A binder for the MPN domain of the UPF0758 protein CV_3079 from Chromobacterium violaceum faces a chemically mixed site. Leucines and other nonpolar side chains lie along helices among arginines and acidic residues, so hydrophobic surface has to be covered without stranding the charges beside it. The binder here is a nanobody, and each chain is numbered sequentially rather than by an antibody scheme. Every structure and effect described comes from a prediction model, with no binding measured.

Target: ALSSPQQVRDYLRLSIGRREVETFVVIFLSAQNRLIEVEEVFKGTLTETRVYPREVLRRALRHNAAALIIAHNHPSGVSEPSSADRVLTDTLKRALELVDIRLLDHFVVTGGHAESFAERGWL

Starting nanobody: QVQLVESGGGVVQTGDSLMLSCTVSGHTSSSAAFGWFRQTPRKQREFVAAILVEYDLPIYGNSVKGRFTVSRDNAKNMVYLRMNSLKPEDTAVYFCAVVDEYTPGVSRPSSYYYWGQGTQVTVSS

The predicted pose of the binder on its target:
């Protein structure tokens, strides 16, 4: 199980950190913070990739998730979140609150690093 | 002001289907949520289903998931609740409700500002 922030970071770096295509991943968690599922929700070039709150909400409800962690990689190797990443995160947090689902963190991931929104105080 | 009028209630047998309608008068925004709640004597209103207008996304209470379907017809200003496989425990007064702006926890009655007067559904064994 993914029981610590470091285990989550290590998992994300190994799974998407080195990908050459921007990939958006959602980790679905139970009310007891146990892993339900990990899904790759979107793939594509950063400027052409859109993350739709509707699709994230729909999948979270299907899994009966109580909490989510989201992540995406930057193929450039720069783990600093963009302004678009921050807007997306805020949008998803507000949408998930409509259905009483907690957004616990958003990680921006490279091969060598995983930057946490929560540690920045952005969540 | 928003007005809501429920219709379609009645007396049915266990296992039957029934469709409730909610006629919506007045303006609602794309941020609105419509909810269906039900109430039996001596109990608080129970969440049945909701639909988030912006996302066209239904949400269901655990007791009705898989049996009930909420939908919306924007052109007709109607919200529907199709109830399949009805059980005696579904007997209640059913209310349609709306909130016109973002409200956390759409399963909570306190999140809704406008309510219809309700329609009785009675399921005989």
């Amino acid at each position: 199980a993914l029981s610590s922030p470091q285990q989550v970071r290590d998992y994300l770096r190994l799974s998407i950190g080195r990908r050459e295509v921007e990939t958006f991943v959602v980790i679905f968690l139970s009310a007891q913070n146990r892993l339900i599922e990990v899904e790759e929700v979107f793939k594509g070039t950063l400027t052409e990739t859109r993350v739709y709150p509707r699709e994230v909400l729909r999948r979270a409800l299907r899994h009966n998730a109580a909490a989510l962690i989201i992540a995406h990689n930057h193929p450039s190797g720069v783990s600093e979140p963009s302004s678009a990443d921050r807007v997306l995160t805020d949008t998803l947090k507000r949408a998930l609150e409509l259905v009483d689902i907690r957004l616990l963190d958003h990680f921006v991931v490279t091969g060598g690093h995983a930057e946490s929104f929560a540690e920045r105080g952005w969540l | 002001q928003v007005q809501l009028v429920e219709s379609g209630g009645g007396v049915v047998q266990t296992g039957d289907s029934l469709m409730l309608s909610c006629t919506v008068s007045g303006h609602t925004s794309s941020s609105a949520a419509f909810g269906w709640f039900r109430q039996t004597p001596r109990k608080q209103r129970e969440f049945v289903a909701a639909i988030l207008v912006e996302y066209d996304l239904p949400i269901y209470g655990n007791s009705v998931k898989g049996r009930f379907t909420v939908s919306r017809d924007n052109a007709k200003n109607m919200v529907y609740l199709r109830m399949n496989s009805l059980k005696p425990e579904d007997t209640a007064v059913y209310f349609c409700a709306v909130v016109d702006e973002y409200t956390p926890g759409v399963s909570r009655p306190s999140s809704y500002y406008y309510w219809g007067q309700g329609t009785q559904v009675t399921v005989s064994s």

Initially, the nanobody's CDR2 loop rests on the target's helical surface through Leu52, Tyr55, Leu57 and Ile59, while CDR3 meets target residues Glu97, Leu98 and Asp100. All mutations are in the nanobody, and each mutant is built on and compared with the running best, at first the starting design.

## Mutant 1: positions 55, 57, 104 and 107

Tyr55Val/Leu57Ile/Pro104Ser/Ser107Thr underperforms in silico. Binder Tyr55 originally packs against target Pro53, Arg54, Leu57 and Ala95, and binder Leu57 against target Leu57, Arg58 and Leu61; the other two positions only graze the target. The mutant has no reliable pose. Valine may cover too little of the tyrosine's patch, though no mutation is isolated.

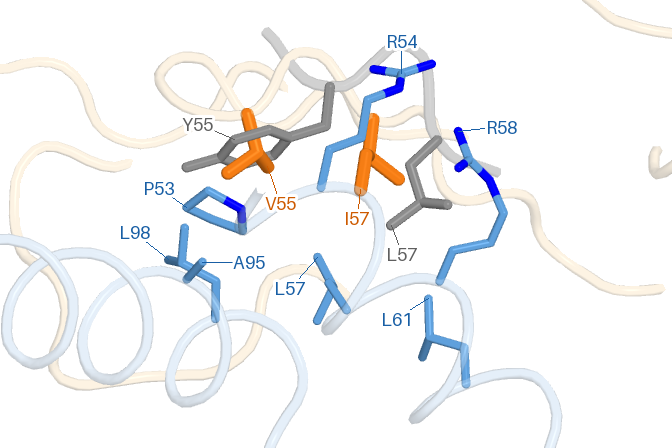
Tyr55Val/Leu57Ile near target Pro53, Arg54, Leu57 and Leu61, with old side chains gray, new ones orange and target residues blue. Throughout, dashed lines are the polar contacts of just the one model drawn; the text follows the consensus of the predictions, so the two can differ.

## Mutant 2: positions 59, 102, 104 and 105

Ile59Tyr/Tyr102Lys/Pro104Asp/Gly105Gln comes out far behind in the prediction and cannot be placed with confidence. Binder Ile59 had covered target Leu61 and Val99, and binder Tyr102 target Leu98. Adding polar groups at these nonpolar contacts could be costly, as could placing an aspartate near target Glu97.

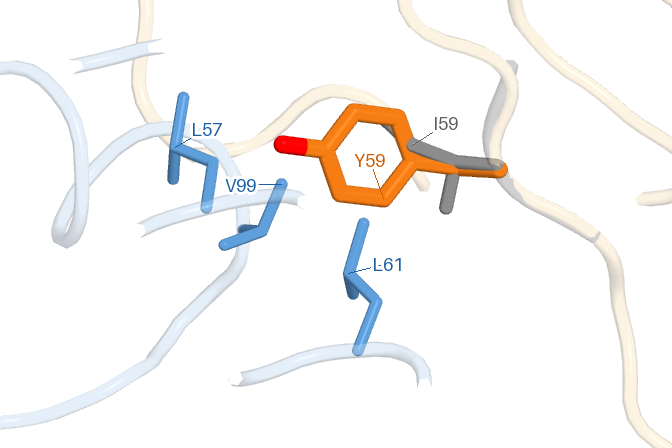
Ile59Tyr, overlaid on the earlier pose, with target Leu57, Leu61 and Val99.

## Mutant 3: position 105

With Gly105Lys, the modelled interaction gets much weaker. The glycine makes backbone-to-backbone hydrogen bonds with target Glu97 and Leu98, whereas the lysine mutant finds no convincing pose. Such a close approach probably depends on glycine's small size or conformational freedom.

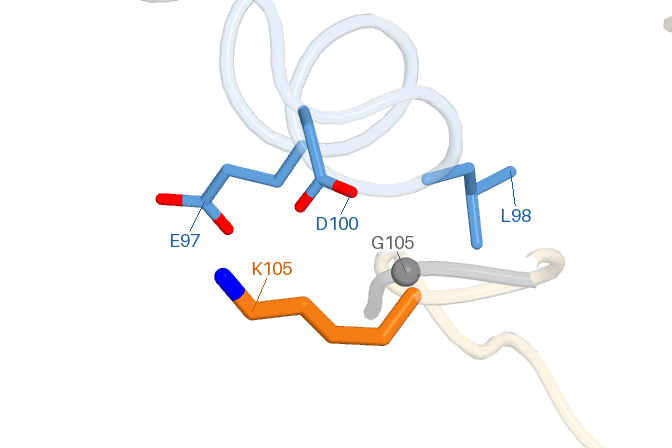
Gly105Lys, overlaid on the earlier pose, with target Glu97, Leu98 and Asp100.

## Mutant 4: positions 102, 107, 108 and 111

Tyr102Ser/Ser107Val/Arg108Tyr/Ser111Asp underperforms heavily in silico, leaving the pose uncertain. It removes both the ring that lies on target Leu98 and the arginine that forms a salt bridge with target Asp100. Either loss could matter, while the two original serines had little or no contact.

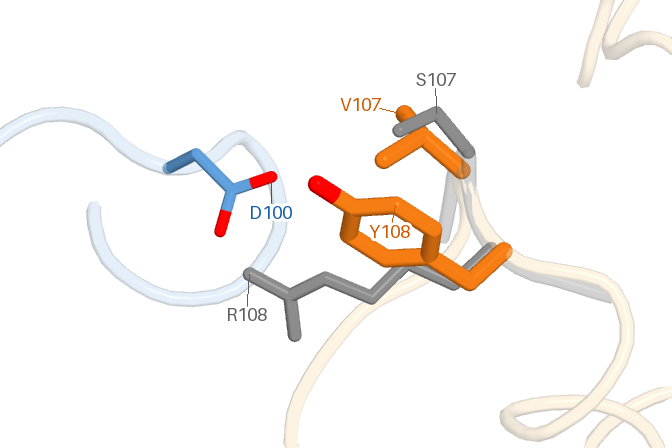
Ser107Val/Arg108Tyr, overlaid on the earlier pose, with target Asp100.

## Mutant 5: positions 52, 55, 102 and 105

Leu52Ile/Tyr55Phe/Tyr102Val/Gly105Ser comes out behind in the prediction, without a dependable pose. The CDR2 mutations are conservative, but binder residues 52, 102 and 105 all contacted target Leu98 and change together. The result therefore cannot show whether the hydroxyl of binder Tyr55 matters.

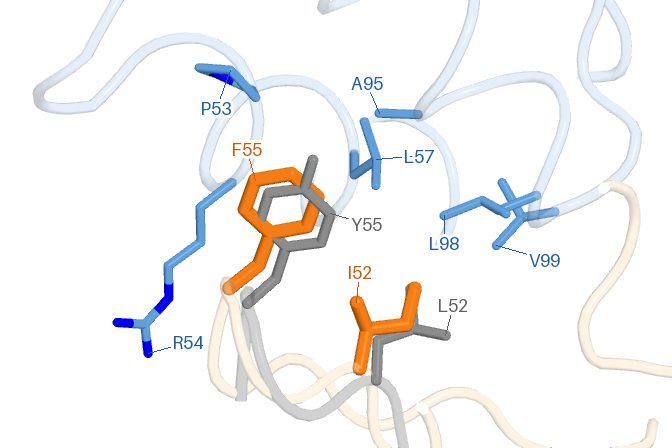
Leu52Ile/Tyr55Phe with target Pro53, Arg54, Leu57, Ala95 and Leu98.

## Mutant 6: positions 57, 104, 107 and 108

Leu57Lys/Pro104Thr/Ser107Thr/Arg108Glu makes the modelled interaction much weaker, and no clear pose emerges. In the earlier geometry, the lysine would sit by target Arg58, and the glutamate would face target Asp100 in place of a salt bridge. Repulsion between like charges is a plausible cause.

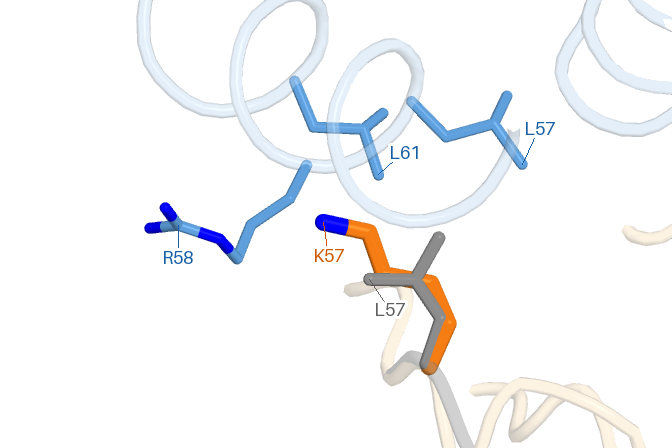
Leu57Lys, overlaid on the earlier pose, with target Leu57, Arg58 and Leu61.

## Mutant 7: position 55

Tyr55Leu falls far behind in the prediction. The tyrosine's packing and backbone hydrogen bond with target Arg54 give way to an unresolved pose. Because leucine is also hydrophobic, the patch from target Pro53 to Ala95 seems to need something more, perhaps the reach and flat face of tyrosine.

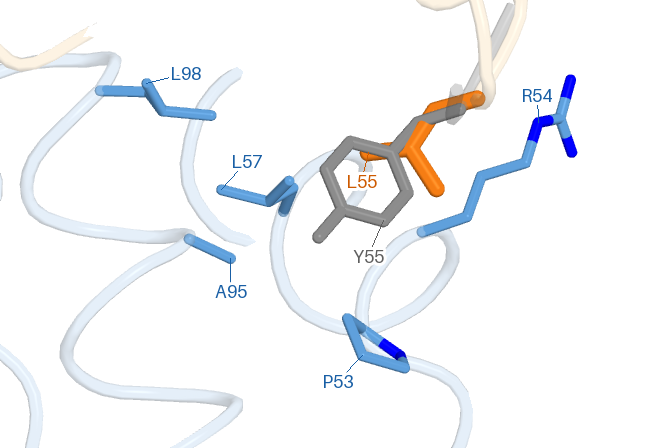
Tyr55Leu, overlaid on the earlier pose, with target Pro53, Arg54, Leu57 and Ala95.

## Mutant 8: position 103

Thr103Phe underperforms by a wide margin in silico. The threonine only brushes target Leu98, yet the mutant loses any reliable placement. Lost contacts hardly explain this; a bulky ring may crowd the interface or reshape CDR3.

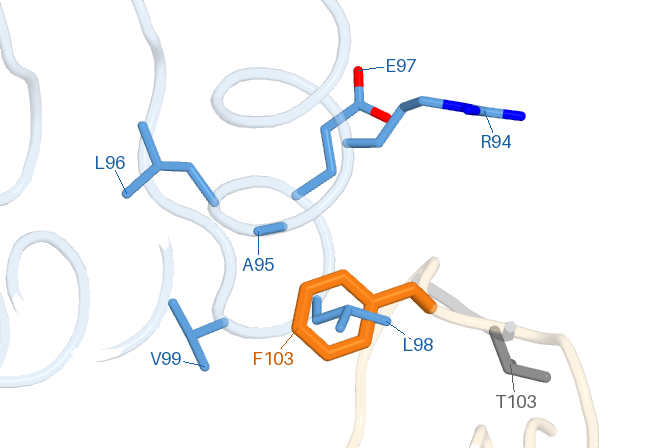
Thr103Phe, overlaid on the earlier pose, with target Arg94, Glu97 and Leu98.

## Mutant 9: position 99

Val99Lys outperforms the starting design in silico and becomes the running best. The binder's valine had no steady contact, and the lysine merely grazes target Leu98. Elsewhere, binder Gly105 gains a backbone hydrogen bond to target Asp100, while binder Leu57 loses its packing on target Leu61. The benefit may be indirect, through the shape of CDR3.

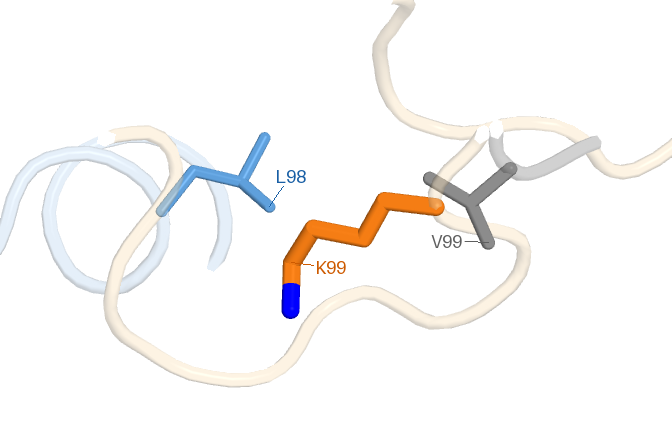
Val99Lys with target Leu98.

## Mutant 10: position 107

With Ser107Arg, the modelled interaction gets stronger, and the mutation is carried forward. The serine has no stable contact in the running best, whereas the arginine hydrogen-bonds to the backbone of target Val99. Its length and positive charge probably suit this spot beside target Asp100.

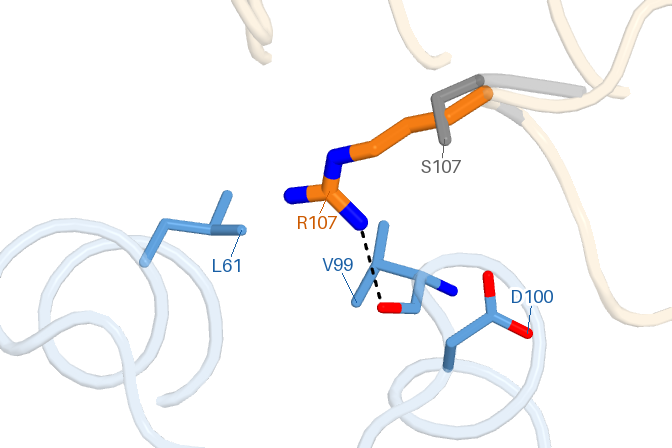
Ser107Arg with target Leu61, Val99 and Asp100.

## Mutant 11: positions 55, 57, 104 and 108

Tyr55Thr/Leu57Arg/Pro104Ile/Arg108Asn comes out far behind in the prediction, with no trustworthy pose. It gives up the tyrosine's broad packing, the proline now resting on target Glu97 and the salt bridge to target Asp100. It also brings a positive charge near target Arg54 and Arg58. These liabilities cannot be separated.

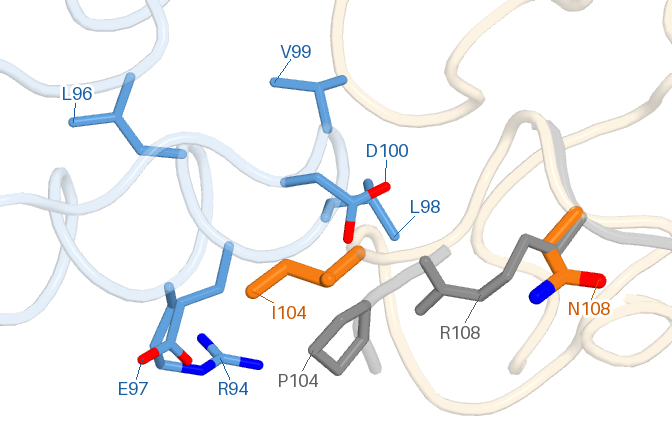
Pro104Ile/Arg108Asn, overlaid on the earlier pose, with target Glu97, Leu98 and Asp100.

## Mutant 12: positions 31, 57, 59 and 113

Ser31Ile/Leu57Val/Ile59Leu/Tyr113Asp outperforms the running best in silico and replaces it. Binder Val57 keeps target Arg54, Leu57 and Arg58 but loses Leu61. Binder Leu59 keeps target Leu61 but loses Val99, and binder Leu52 gains target Leu57. Positions 31 and 113 make no steady contact before or after. The contacts do not explain the gain, but suggest that aliphatic replacements are tolerated here.

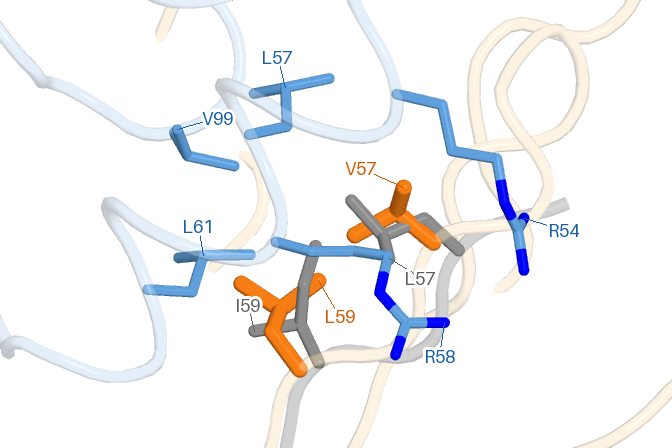
Leu57Val/Ile59Leu with target Arg54, Leu57, Arg58, Leu61 and Val99.

## Mutant 13: positions 32, 99, 100 and 103

Ala32Ile/Lys99Ile/Asp100Pro/Thr103Val comes out ahead in the prediction, and all four mutations are kept. In CDR1, Ile32 packs against target Leu98, which alanine scarcely reached. Binder Val103 only brushes that leucine, and binder Ile99 and Pro100 make no steady contact, so the earlier lysine is dispensable in this setting.

Binder Tyr102 gains hydrogen bonds to target Glu97 and the backbone of target Arg94, and binder Leu59 now reaches target Val99. Lost are the contacts of binder Leu52 with target Leu57, binder Gly105 with target Asp100, and binder Val106 with target Val99. Fuller burial of target Leu98 and a resettled CDR3 may both contribute.

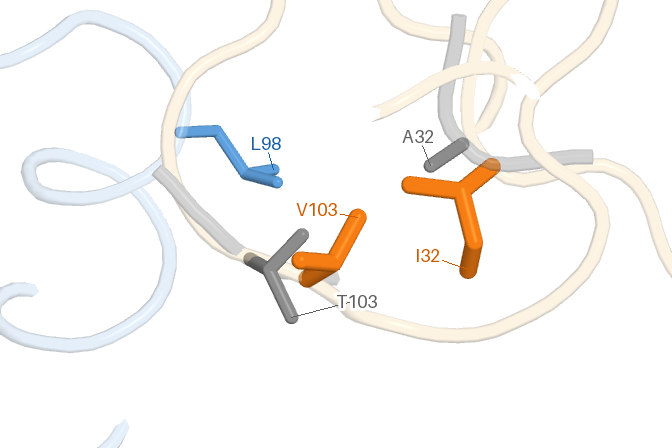
Ala32Ile/Thr103Val with target Leu98.

## Mutant 14: position 52

Leu52Gln leaves the modelled interaction much weaker and the pose undefined. The binder's leucine had packed against target Leu98. Glutamine is similar in size, but its amide would probably be buried there without a hydrogen-bonding partner.

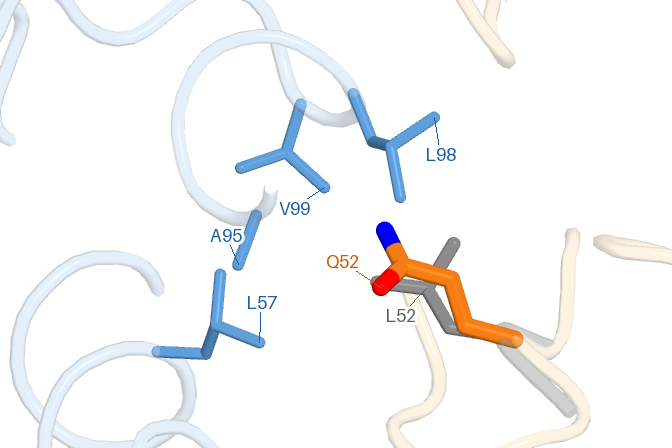
Leu52Gln, overlaid on the earlier pose, with target Leu57, Ala95, Leu98 and Val99.

## Mutant 15: positions 59, 102, 104 and 105

Leu59Phe/Tyr102Gly/Pro104Met/Gly105Thr underperforms sharply in silico and has no credible placement. It deletes a tyrosine side chain that now engages target Arg94, Glu97 and Leu98, and adds bulk at the glycine where the backbones meet. Either might suffice, leaving the phenylalanine and methionine hard to judge.

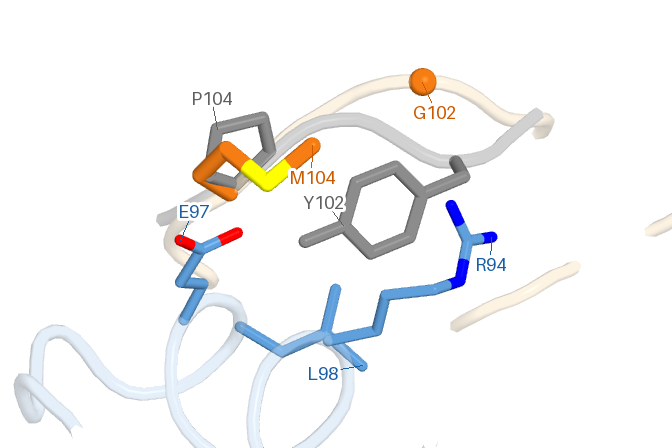
Tyr102Gly/Pro104Met, overlaid on the earlier pose, with target Arg94, Glu97 and Leu98.

## Mutant 16: position 56

Asp56Glu comes out about level in the prediction and is not retained. Both acids only skim target Arg54, so the extra methylene apparently adds nothing useful.

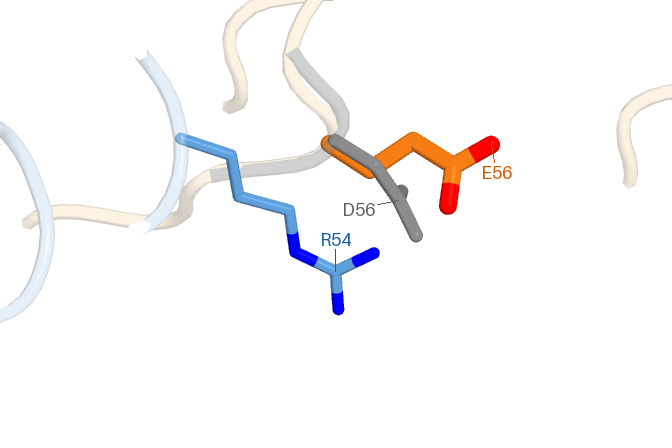
Asp56Glu with target Arg54.

## What the predictions favor

The best design is mutant 13, which also carries the mutations of mutants 10 and 12. It comes out far ahead of the start in the prediction, with a confidently modelled interface.

Final nanobody: QVQLVESGGGVVQTGDSLMLSCTVSGHTSSIIAFGWFRQTPRKQREFVAAILVEYDVPLYGNSVKGRFTVSRDNAKNMVYLRMNSLKPEDTAVYFCAVIPEYVPGVRRPSSYDYWGQGTQVTVSS

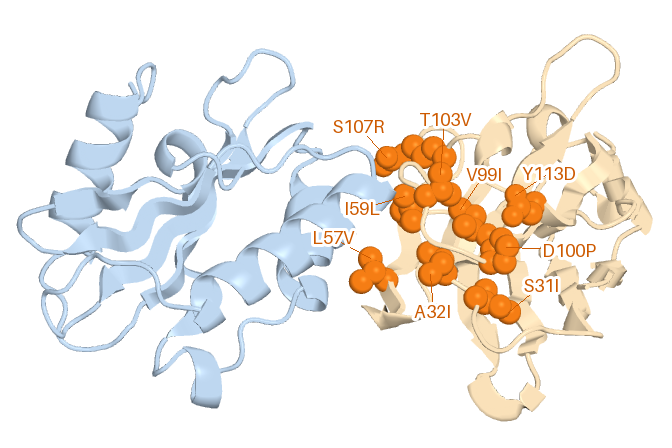
The whole final complex, with the target pale blue, the binder pale orange and side chains that differ from the start as orange spheres.

The predictions favor enclosing target Leu98 with the nonpolar surfaces of binder Ile32, Leu52, Tyr102 and Val106. On the neighbouring helical patch, they favor tyrosine at binder position 55 and aliphatic side chains at 57 and 59. In CDR3, binder Gly105 and Val106 pair with the target's backbone, Pro104 rests on target Glu97, and Tyr102 adds hydrogen bonds. Binder Arg107 and Arg108 both form salt bridges with target Asp100 in the final model.

Single mutations argue against a polar side chain at binder position 52, leucine at 55, a bulky ring at 103 and a long side chain at 105. Combined mutations suggest, less firmly, avoiding positive charge at 57, any side chain at 105, and the loss of binder Tyr102 or Arg108.